Substitutions in a minibinder designed against 3-dehydroquinate dehydratase

The target was 3-dehydroquinate dehydratase, with the sequence: MYVLNGPNIGRLGTREPEIYGSDSYADLVRLCETTGKELGVDVEVRQTDAEHEMLGWLHRAADERAPVVLNPGAWTHYNIAVRDACAMLTAPLIEVHITNVHKREQFRHTSVISAVATGAIIGLGLNGYALALRHLATS

The starting design was a minibinder of 94 residues: HYHFANVLDASDADLIEMAREALGISEDELAAFDAVRIHRLAAEDTPAGEPFVVVALHKEPPTDPDADPDDPENQGYAISVFFDEDGEFIGVIR

Structure prediction before any mutation:
């Protein structure tokens, strides 16, 4: 399984901790790896601020028929290339958001990813990643 | 303050200057970013059917091999500035 993270997720813990909490990207990776071990599945966790790296990872996941957990960061709202790469996936895709984007600014309420995702987990903190992995492992 | 008949027709230079002004940064601060990418979404590209533009400013992590990769100051980031179809500022993601 792949856990893929878009822009600024690597700065978790220092980025607006009053909104995103104090947990770091390392804490996110540890949570995902621990959850994968409990479920008996291999989990690869990645983050990038570069569109071409995300596209390459999504294409690989499609070729491998691997399930994907995606937090697209800001790309959620506008990145059509990422949306189109998600549409090529051959296994389930779960979109994850740490905050409840629907309680934030209006322009954050819309996702170009959700129409091509299997489902979404929104506003449950880092635990949203663990919930997505458990769903994918039991489905 | 900018007004367009359609923001999708604004030049790259105008959109970059609009983003600089919306962020309240100097030309030197803008020049310190490593890349600027402009995303133009037509009505058919958006779930709401409304066109908009995003100006994304990218800062890459330092290439210093001695830099601590776990130090937040040594991490890359992006700033995304959103403008509606009339060219009005609607928000920023940091």

All structures and all effects on binding came from computational prediction, and none was measured.

The first step, Leu41Ile + Phe52Gln + Ile93Arg, was predicted to bind far more weakly than the starting design, which remained the parent. All three binder residues lay on strands. Leu41 and Phe52 had rested against target Tyr78, Leu41 also against target Ile80, and Ile93 against target Ala74, Phe107 and Arg108. The variant could not be placed reliably on the target. Putting polar or charged groups into these largely nonpolar contacts was a plausible cause, although no substitution could be singled out.

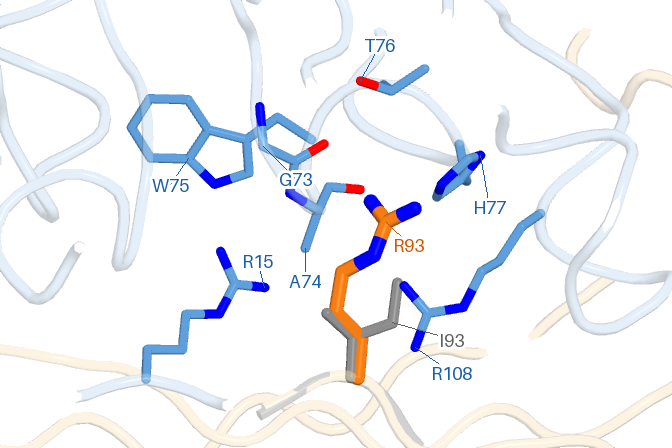
Ile93Arg laid onto the parent's pose near target Ala74, His77 and Arg108, with the old side chain in gray, the new one in orange and target residues in blue. Throughout, dashed lines are the polar contacts of just the one model drawn; only those that persist from model to model count as bonds in the text.

The second step, His58Arg + Pro72Glu + Ala78Ser, outperformed the parent in silico, and all three substitutions were carried forward. On the binder's second strand, His58 had only grazed target Asp49, whereas the longer, positively charged arginine lay against both Asp49 and Ala50. In a binder loop, Glu72 kept the proline's backbone hydrogen bond to target Arg11 and exchanged packing on target Thr14 for packing and a salt bridge with Arg11. Ser78, on the third strand, preserved a backbone hydrogen bond to target Asn8. Elsewhere, binder Arg37 gained a salt bridge to target Glu51, binder Gln75 a backbone hydrogen bond to Arg11, and binder Ser80 a hydrogen bond to target Tyr78. The gain could not be divided among these changes.

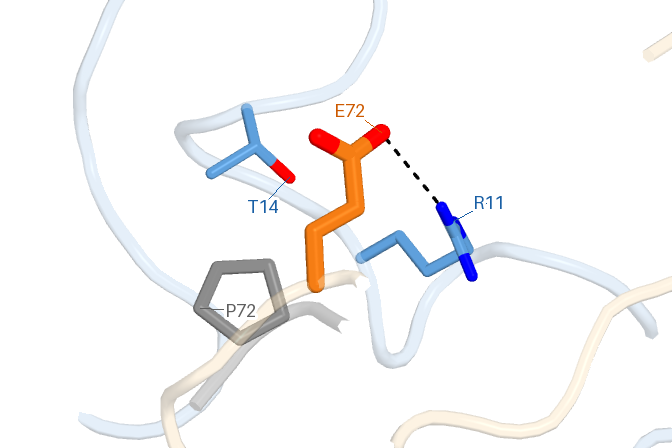
Pro72Glu beside target Arg11 and Thr14.

Asp45Phe, the third step, was less likely to bind, by the model, and was not kept. This binder loop position contacted target Ile80 with either side chain, so the aromatic ring found no new partner, while binder Ile90 lost its contact with target Phe107. A nonpolar residue might have seemed better suited to an isoleucine neighbor, and the contacts did not clearly explain the decline.

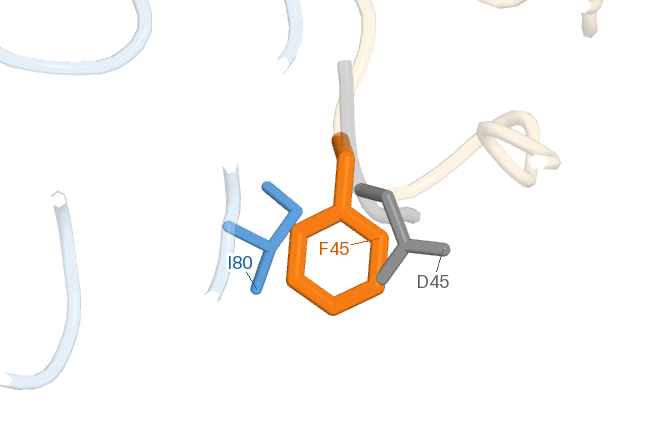
Asp45Phe beside target Ile80.

In the fourth step, Leu41Phe + Val54Trp + Phe82Ile underperformed the parent in silico by a wide margin and was discarded. The original residues converged on target Tyr78 from three binder strands, with Phe82 also meeting target His77 and Phe107. No dependable binding arrangement emerged for the variant. Enlarging two side chains while shrinking the third probably spoiled the fit around the tyrosine, even though all remained hydrophobic.

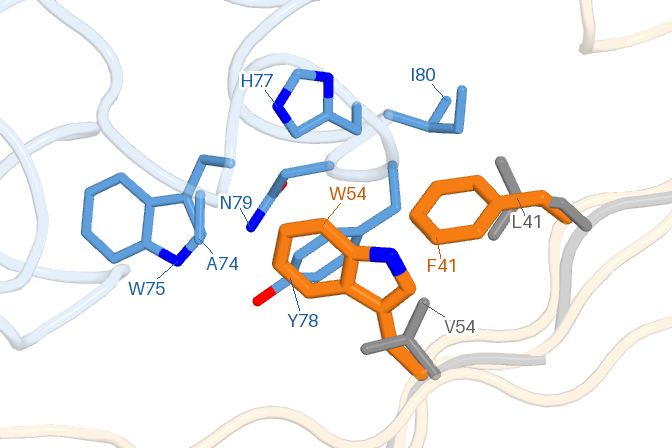
Leu41Phe and Val54Trp laid onto the parent's pose near target His77, Tyr78 and Ile80.

Weaker binding was predicted for the fifth step, Pro47Asp + Ser78Gln + Ser80Val, so the parent stood. Binder loop residue Pro47 had touched target Thr110 and Val112, but aspartate kept only Thr110. Gln78 retained the backbone bond to target Asn8, reached target Pro7 and formed hydrogen bonds to target Trp75 and Tyr78. Val80 still lay against Tyr78 but had no hydroxyl to bond with it. Binder Asp45 also left target Ile80, and binder Gln75 lost its bond to target Arg11. The glutamine's added contacts were evidently not enough to make the combination favorable.

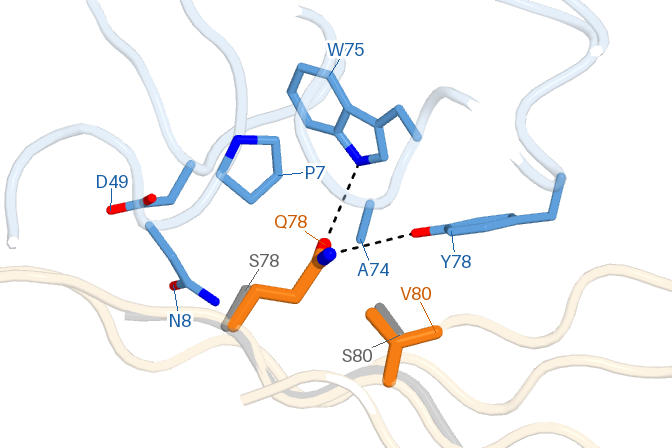
Ser78Gln and Ser80Val with target Pro7, Asn8, Trp75 and Tyr78.

The sixth step, Arg37Tyr + His39Arg + Glu72Ala, underperformed in silico and was set aside. On the binder's first strand, the salt bridge to target Glu51 passed from position 37 to Arg39, which also kept the histidine's contact with target Tyr78. Tyr37 only skimmed the target. Ala72 retained the backbone bond to target Arg11 and touched target Thr14, but could form no salt bridge. Binder Ser80 lost its hydrogen bond to Tyr78, so a disturbance around that tyrosine may have contributed.

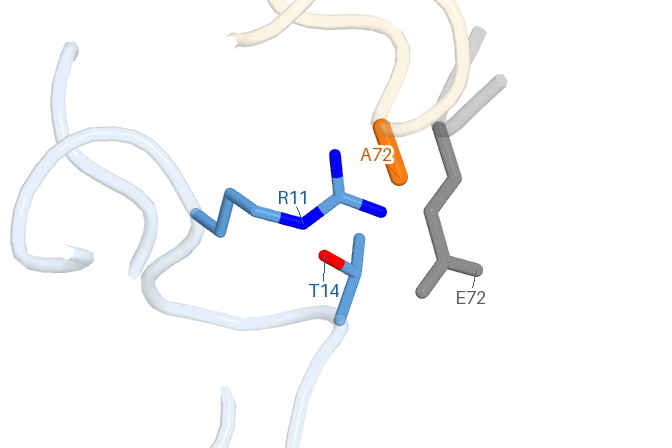
Glu72Ala beside target Arg11 and Thr14.

Glu72Ser, the seventh step, left predicted binding about the same, and the parent was retained. The short serine gave up both the salt bridge and the backbone bond to target Arg11, making only glancing contact with it and with target Thr14. Binder Gln75 also came away from Arg11, and binder Asp45 from target Ile80. The glutamate's ion pair therefore seemed to contribute little, perhaps because water competes well for charged groups on loops.

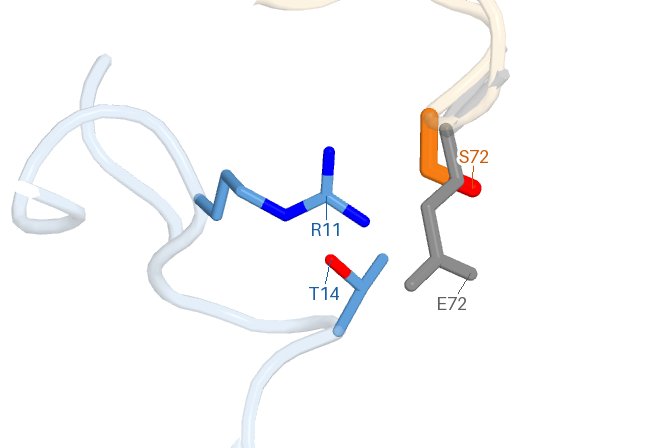
Glu72Ser beside target Arg11 and Thr14.

With Arg58Lys, the eighth step, the design was predicted to bind more weakly, and arginine was kept. Lysine preserved the positive charge and the contact with target Asp49 but no longer reached target Ala50, and binder Ile90 parted from target Phe107. Charge alone thus appeared insufficient at position 58, where the broad, flat guanidinium group may have covered the target loop better.

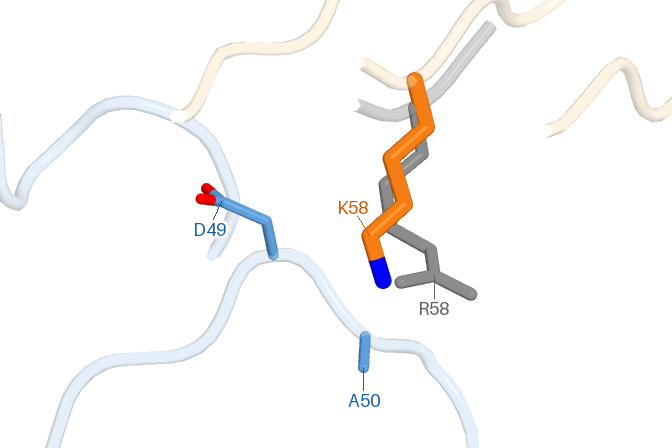
Arg58Lys with target Asp49 and Ala50.

The ninth step, Glu72Asp, performed on a par with the parent in silico and was not adopted. The shorter acid kept the backbone bond to target Arg11 and lay against target Thr14, but formed no salt bridge, again suggesting that the bridge was dispensable. Binder Ile90 lost target Phe107 here too, which made that loss a doubtful explanation for the earlier declines.

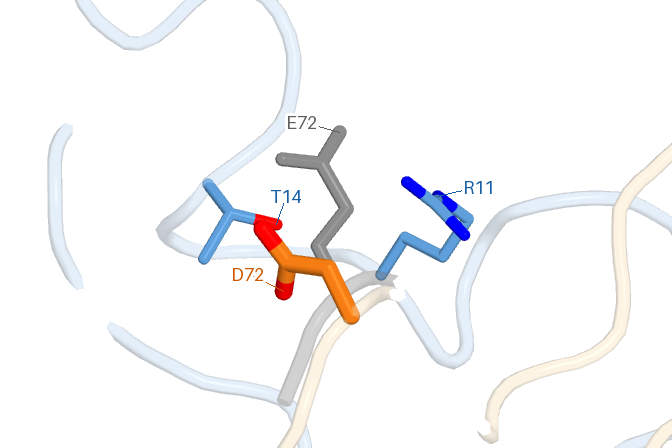
Glu72Asp beside target Arg11 and Thr14.

In the tenth step, Ile93Tyr made the design less likely to bind, by the model, and was rejected. From the binder's fourth strand, tyrosine kept the isoleucine's contacts with target Ala74, Phe107 and Arg108 and added target Gly73 and His77. Binder Gly76 also gained a backbone hydrogen bond to target Arg11. These gains did not explain the result, although the site may have accommodated a compact aliphatic group more easily than a large ring with a polar tip.

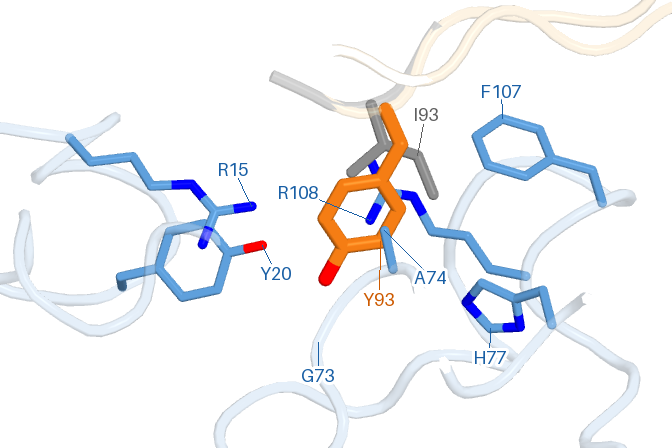
Ile93Tyr among target Gly73, Ala74, His77, Phe107 and Arg108.

Leu41Ile, made alone in the eleventh step, underperformed the parent in silico and was dropped. Leucine had spanned target Tyr78 and Ile80, whereas isoleucine, which branches closer to the backbone, met only Tyr78. Binder Ser80 lost its hydrogen bond to that tyrosine, and a new salt bridge between binder Asp45 and target Arg83 apparently did not compensate. Since the two side chains are isomers, the result pointed to a requirement for shape.

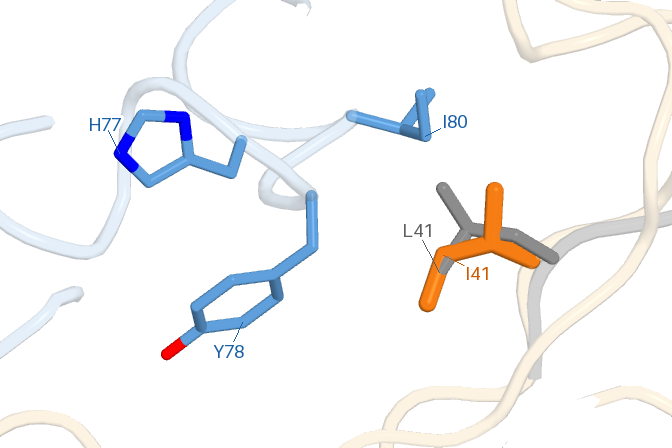
Leu41Ile with target His77, Tyr78 and Ile80.

For the twelfth step, Leu41Tyr, far weaker binding was predicted, and leucine again stayed. The model found no trustworthy placement for the variant, so its contacts could not be read. The space beside target Tyr78 and Ile80 probably suited leucine too closely to admit a long, rigid aromatic side chain, a reading consistent with the earlier combination that contained Leu41Phe.

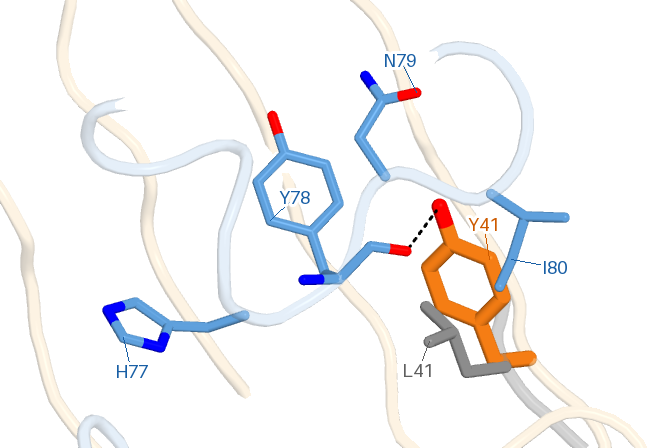
Leu41Tyr near target His77, Tyr78, Asn79 and Ile80.

The thirteenth step, Gly76Asp, was about as likely to bind as the parent, by the model, and did not replace it. The binder's loop glycine had scarcely reached target Arg11 and Asp49. Aspartate made a backbone hydrogen bond to Arg11 and lay against Asp49, bringing two negative charges together. Binder Ser78 gained a hydrogen bond to Asp49, while binder Gln75 lost its hold on Arg11 and binder Ile90 on target Phe107. The gains and penalties may have canceled.

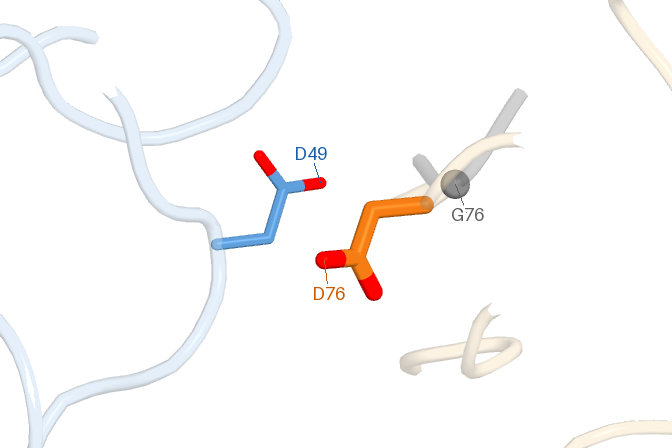
Gly76Asp beside target Asp49.

Val54Leu + Tyr77Arg + Arg94Thr, the fourteenth step, greatly underperformed in silico and was discarded. In the parent, Val54 had contacted target Tyr78, third-strand Tyr77 had lain against target Arg11, and the terminal Arg94 had only brushed target Asn8. The variant's position on the target was too uncertain to interpret. Repulsion between the new arginine and Arg11, or crowding of Tyr78 by leucine, could have been responsible.

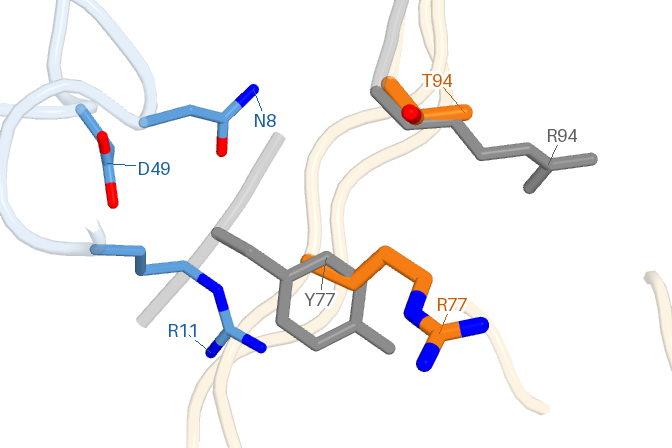
Arg94Thr and Tyr77Arg near target Asn8, Arg11 and Asp49.

The fifteenth step combined His39Leu + Tyr77Leu + Gly91Asp and was far less likely to bind, by the model, leaving the parent in place. It removed the binder rings that had rested on target Tyr78 and Arg11, and it put a charge where fourth-strand Gly91 had lightly touched the nonpolar target Phe107. Any of these could have been costly, but without a credible modeled complex the cause remained open.

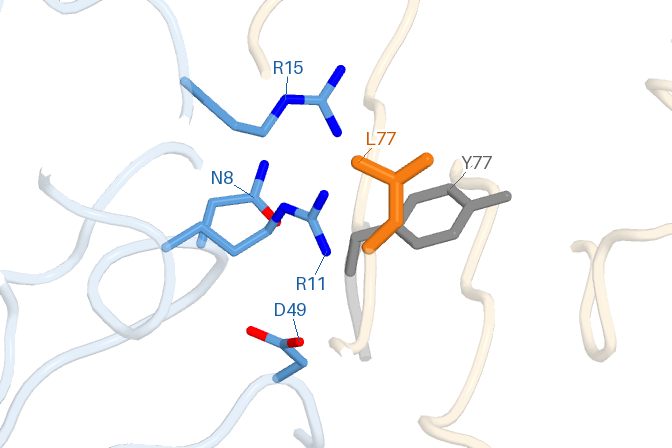
Tyr77Leu near target Asn8, Arg11, Arg15 and Asp49.

Ser80His, the sixteenth step, was predicted to bind more tightly and became the parent. From the binder's third strand, serine had both touched and hydrogen-bonded to target Tyr78. Histidine kept both interactions and extended to target Pro7 and Ala74, although binder Gln75 lost its backbone bond to target Arg11. The imidazole ring probably filled space that serine had left empty while still offering a polar partner to the tyrosine, which the valine tried earlier could not do.

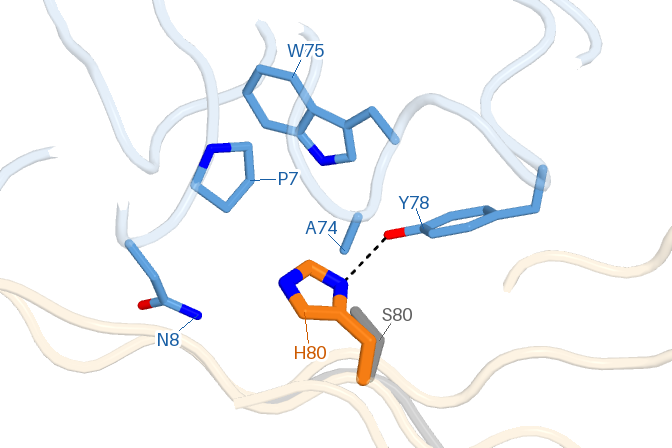
Ser80His among target Pro7, Ala74 and Tyr78.

In the seventeenth step, Ser11Thr + Pro62Asn + Gln75Met outperformed this parent in silico, and all three loop substitutions were carried forward. Binder positions 11 and 62 had no persistent contact with the target before or after. Gln75 had rested on target Arg11, whereas methionine only grazed it and target Gly10. The contacts did not account for the improvement.

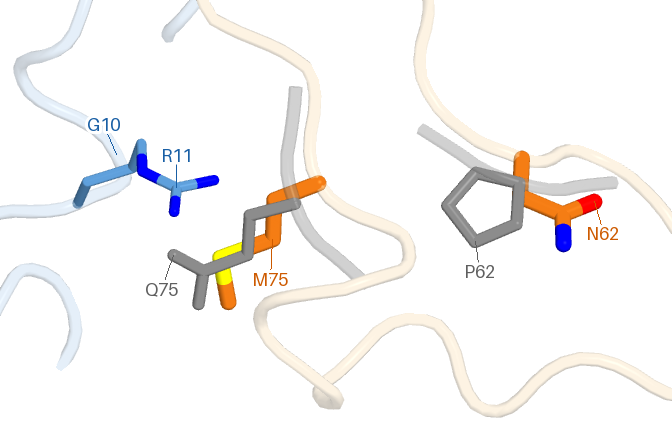
Gln75Met and Pro62Asn, shown with target Gly10 and Arg11.

Asn6Ser, the eighteenth step, made no appreciable difference to predicted binding and was not kept. Neither side chain engaged the target steadily from this binder loop. A backbone hydrogen bond between binder Tyr77 and target Asp49 disappeared without evident cost.

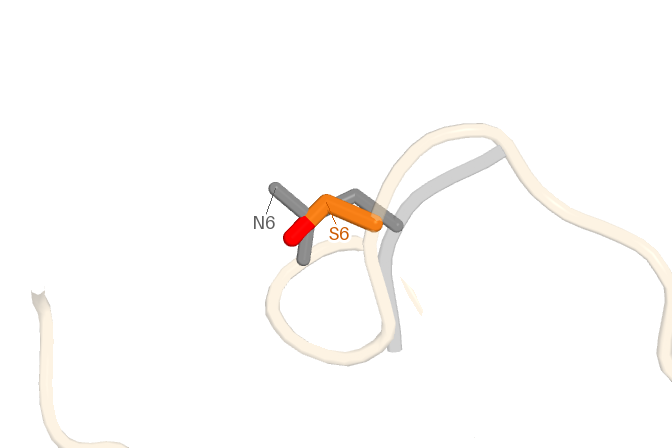
Asn6Ser, with no target residue close enough to be drawn.

The best design overall came from the seventeenth step and carried Ser11Thr + His58Arg + Pro62Asn + Pro72Glu + Gln75Met + Ala78Ser + Ser80His. It was predicted to bind far more tightly than the starting design, through a confidently modeled interface. Its sequence was: HYHFANVLDATDADLIEMAREALGISEDELAAFDAVRIHRLAAEDTPAGEPFVVVALRKEPNTDPDADPDDEENMGYSIHVFFDEDGEFIGVIR

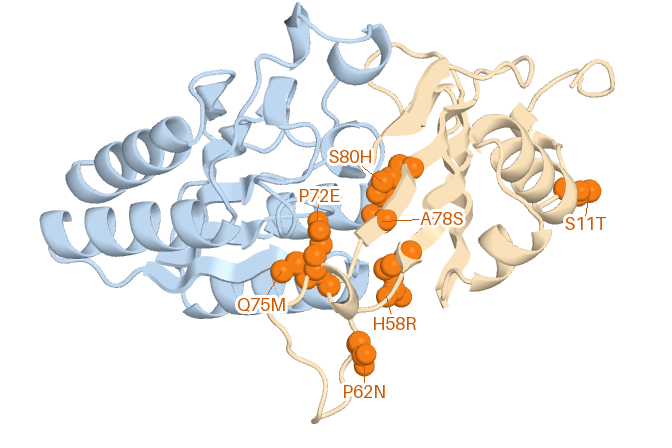
The whole final complex, with the target in pale blue, the binder in pale orange and the side chains that differ from the start as orange spheres.

Taken together, the predictions favored a binder whose strands fitted closely around target Tyr78, using His39, Leu41, Phe52, Val54, His80 and Phe82. Single substitutions supported leucine at binder position 41, where it also reached target Ile80, and histidine at position 80, where a ring could both pack and form a hydrogen bond. They also favored arginine over lysine at position 58, against target Asp49 and Ala50, isoleucine over tyrosine at position 93, against target Ala74, Phe107 and Arg108, and aspartate over phenylalanine at position 45.

The best design also placed binder Arg37 against target Glu51, binder Pro47 against target Thr110 and Val112, and binder Tyr77 against target Arg11, with backbone bonds from binder Ser78 and Arg94 to target Asn8 and Arg15, respectively. None of these positions was tested alone. Binder position 72 accepted glutamate, aspartate or serine about equally. The predictions disfavored aromatic bulk or altered branching at position 41, as well as combinations that reshaped the hydrophobic residues around the target tyrosine, replaced binder Tyr77 or introduced charge beside target Phe107. Added contacts and salt bridges were not in themselves reliable signs of tighter predicted binding.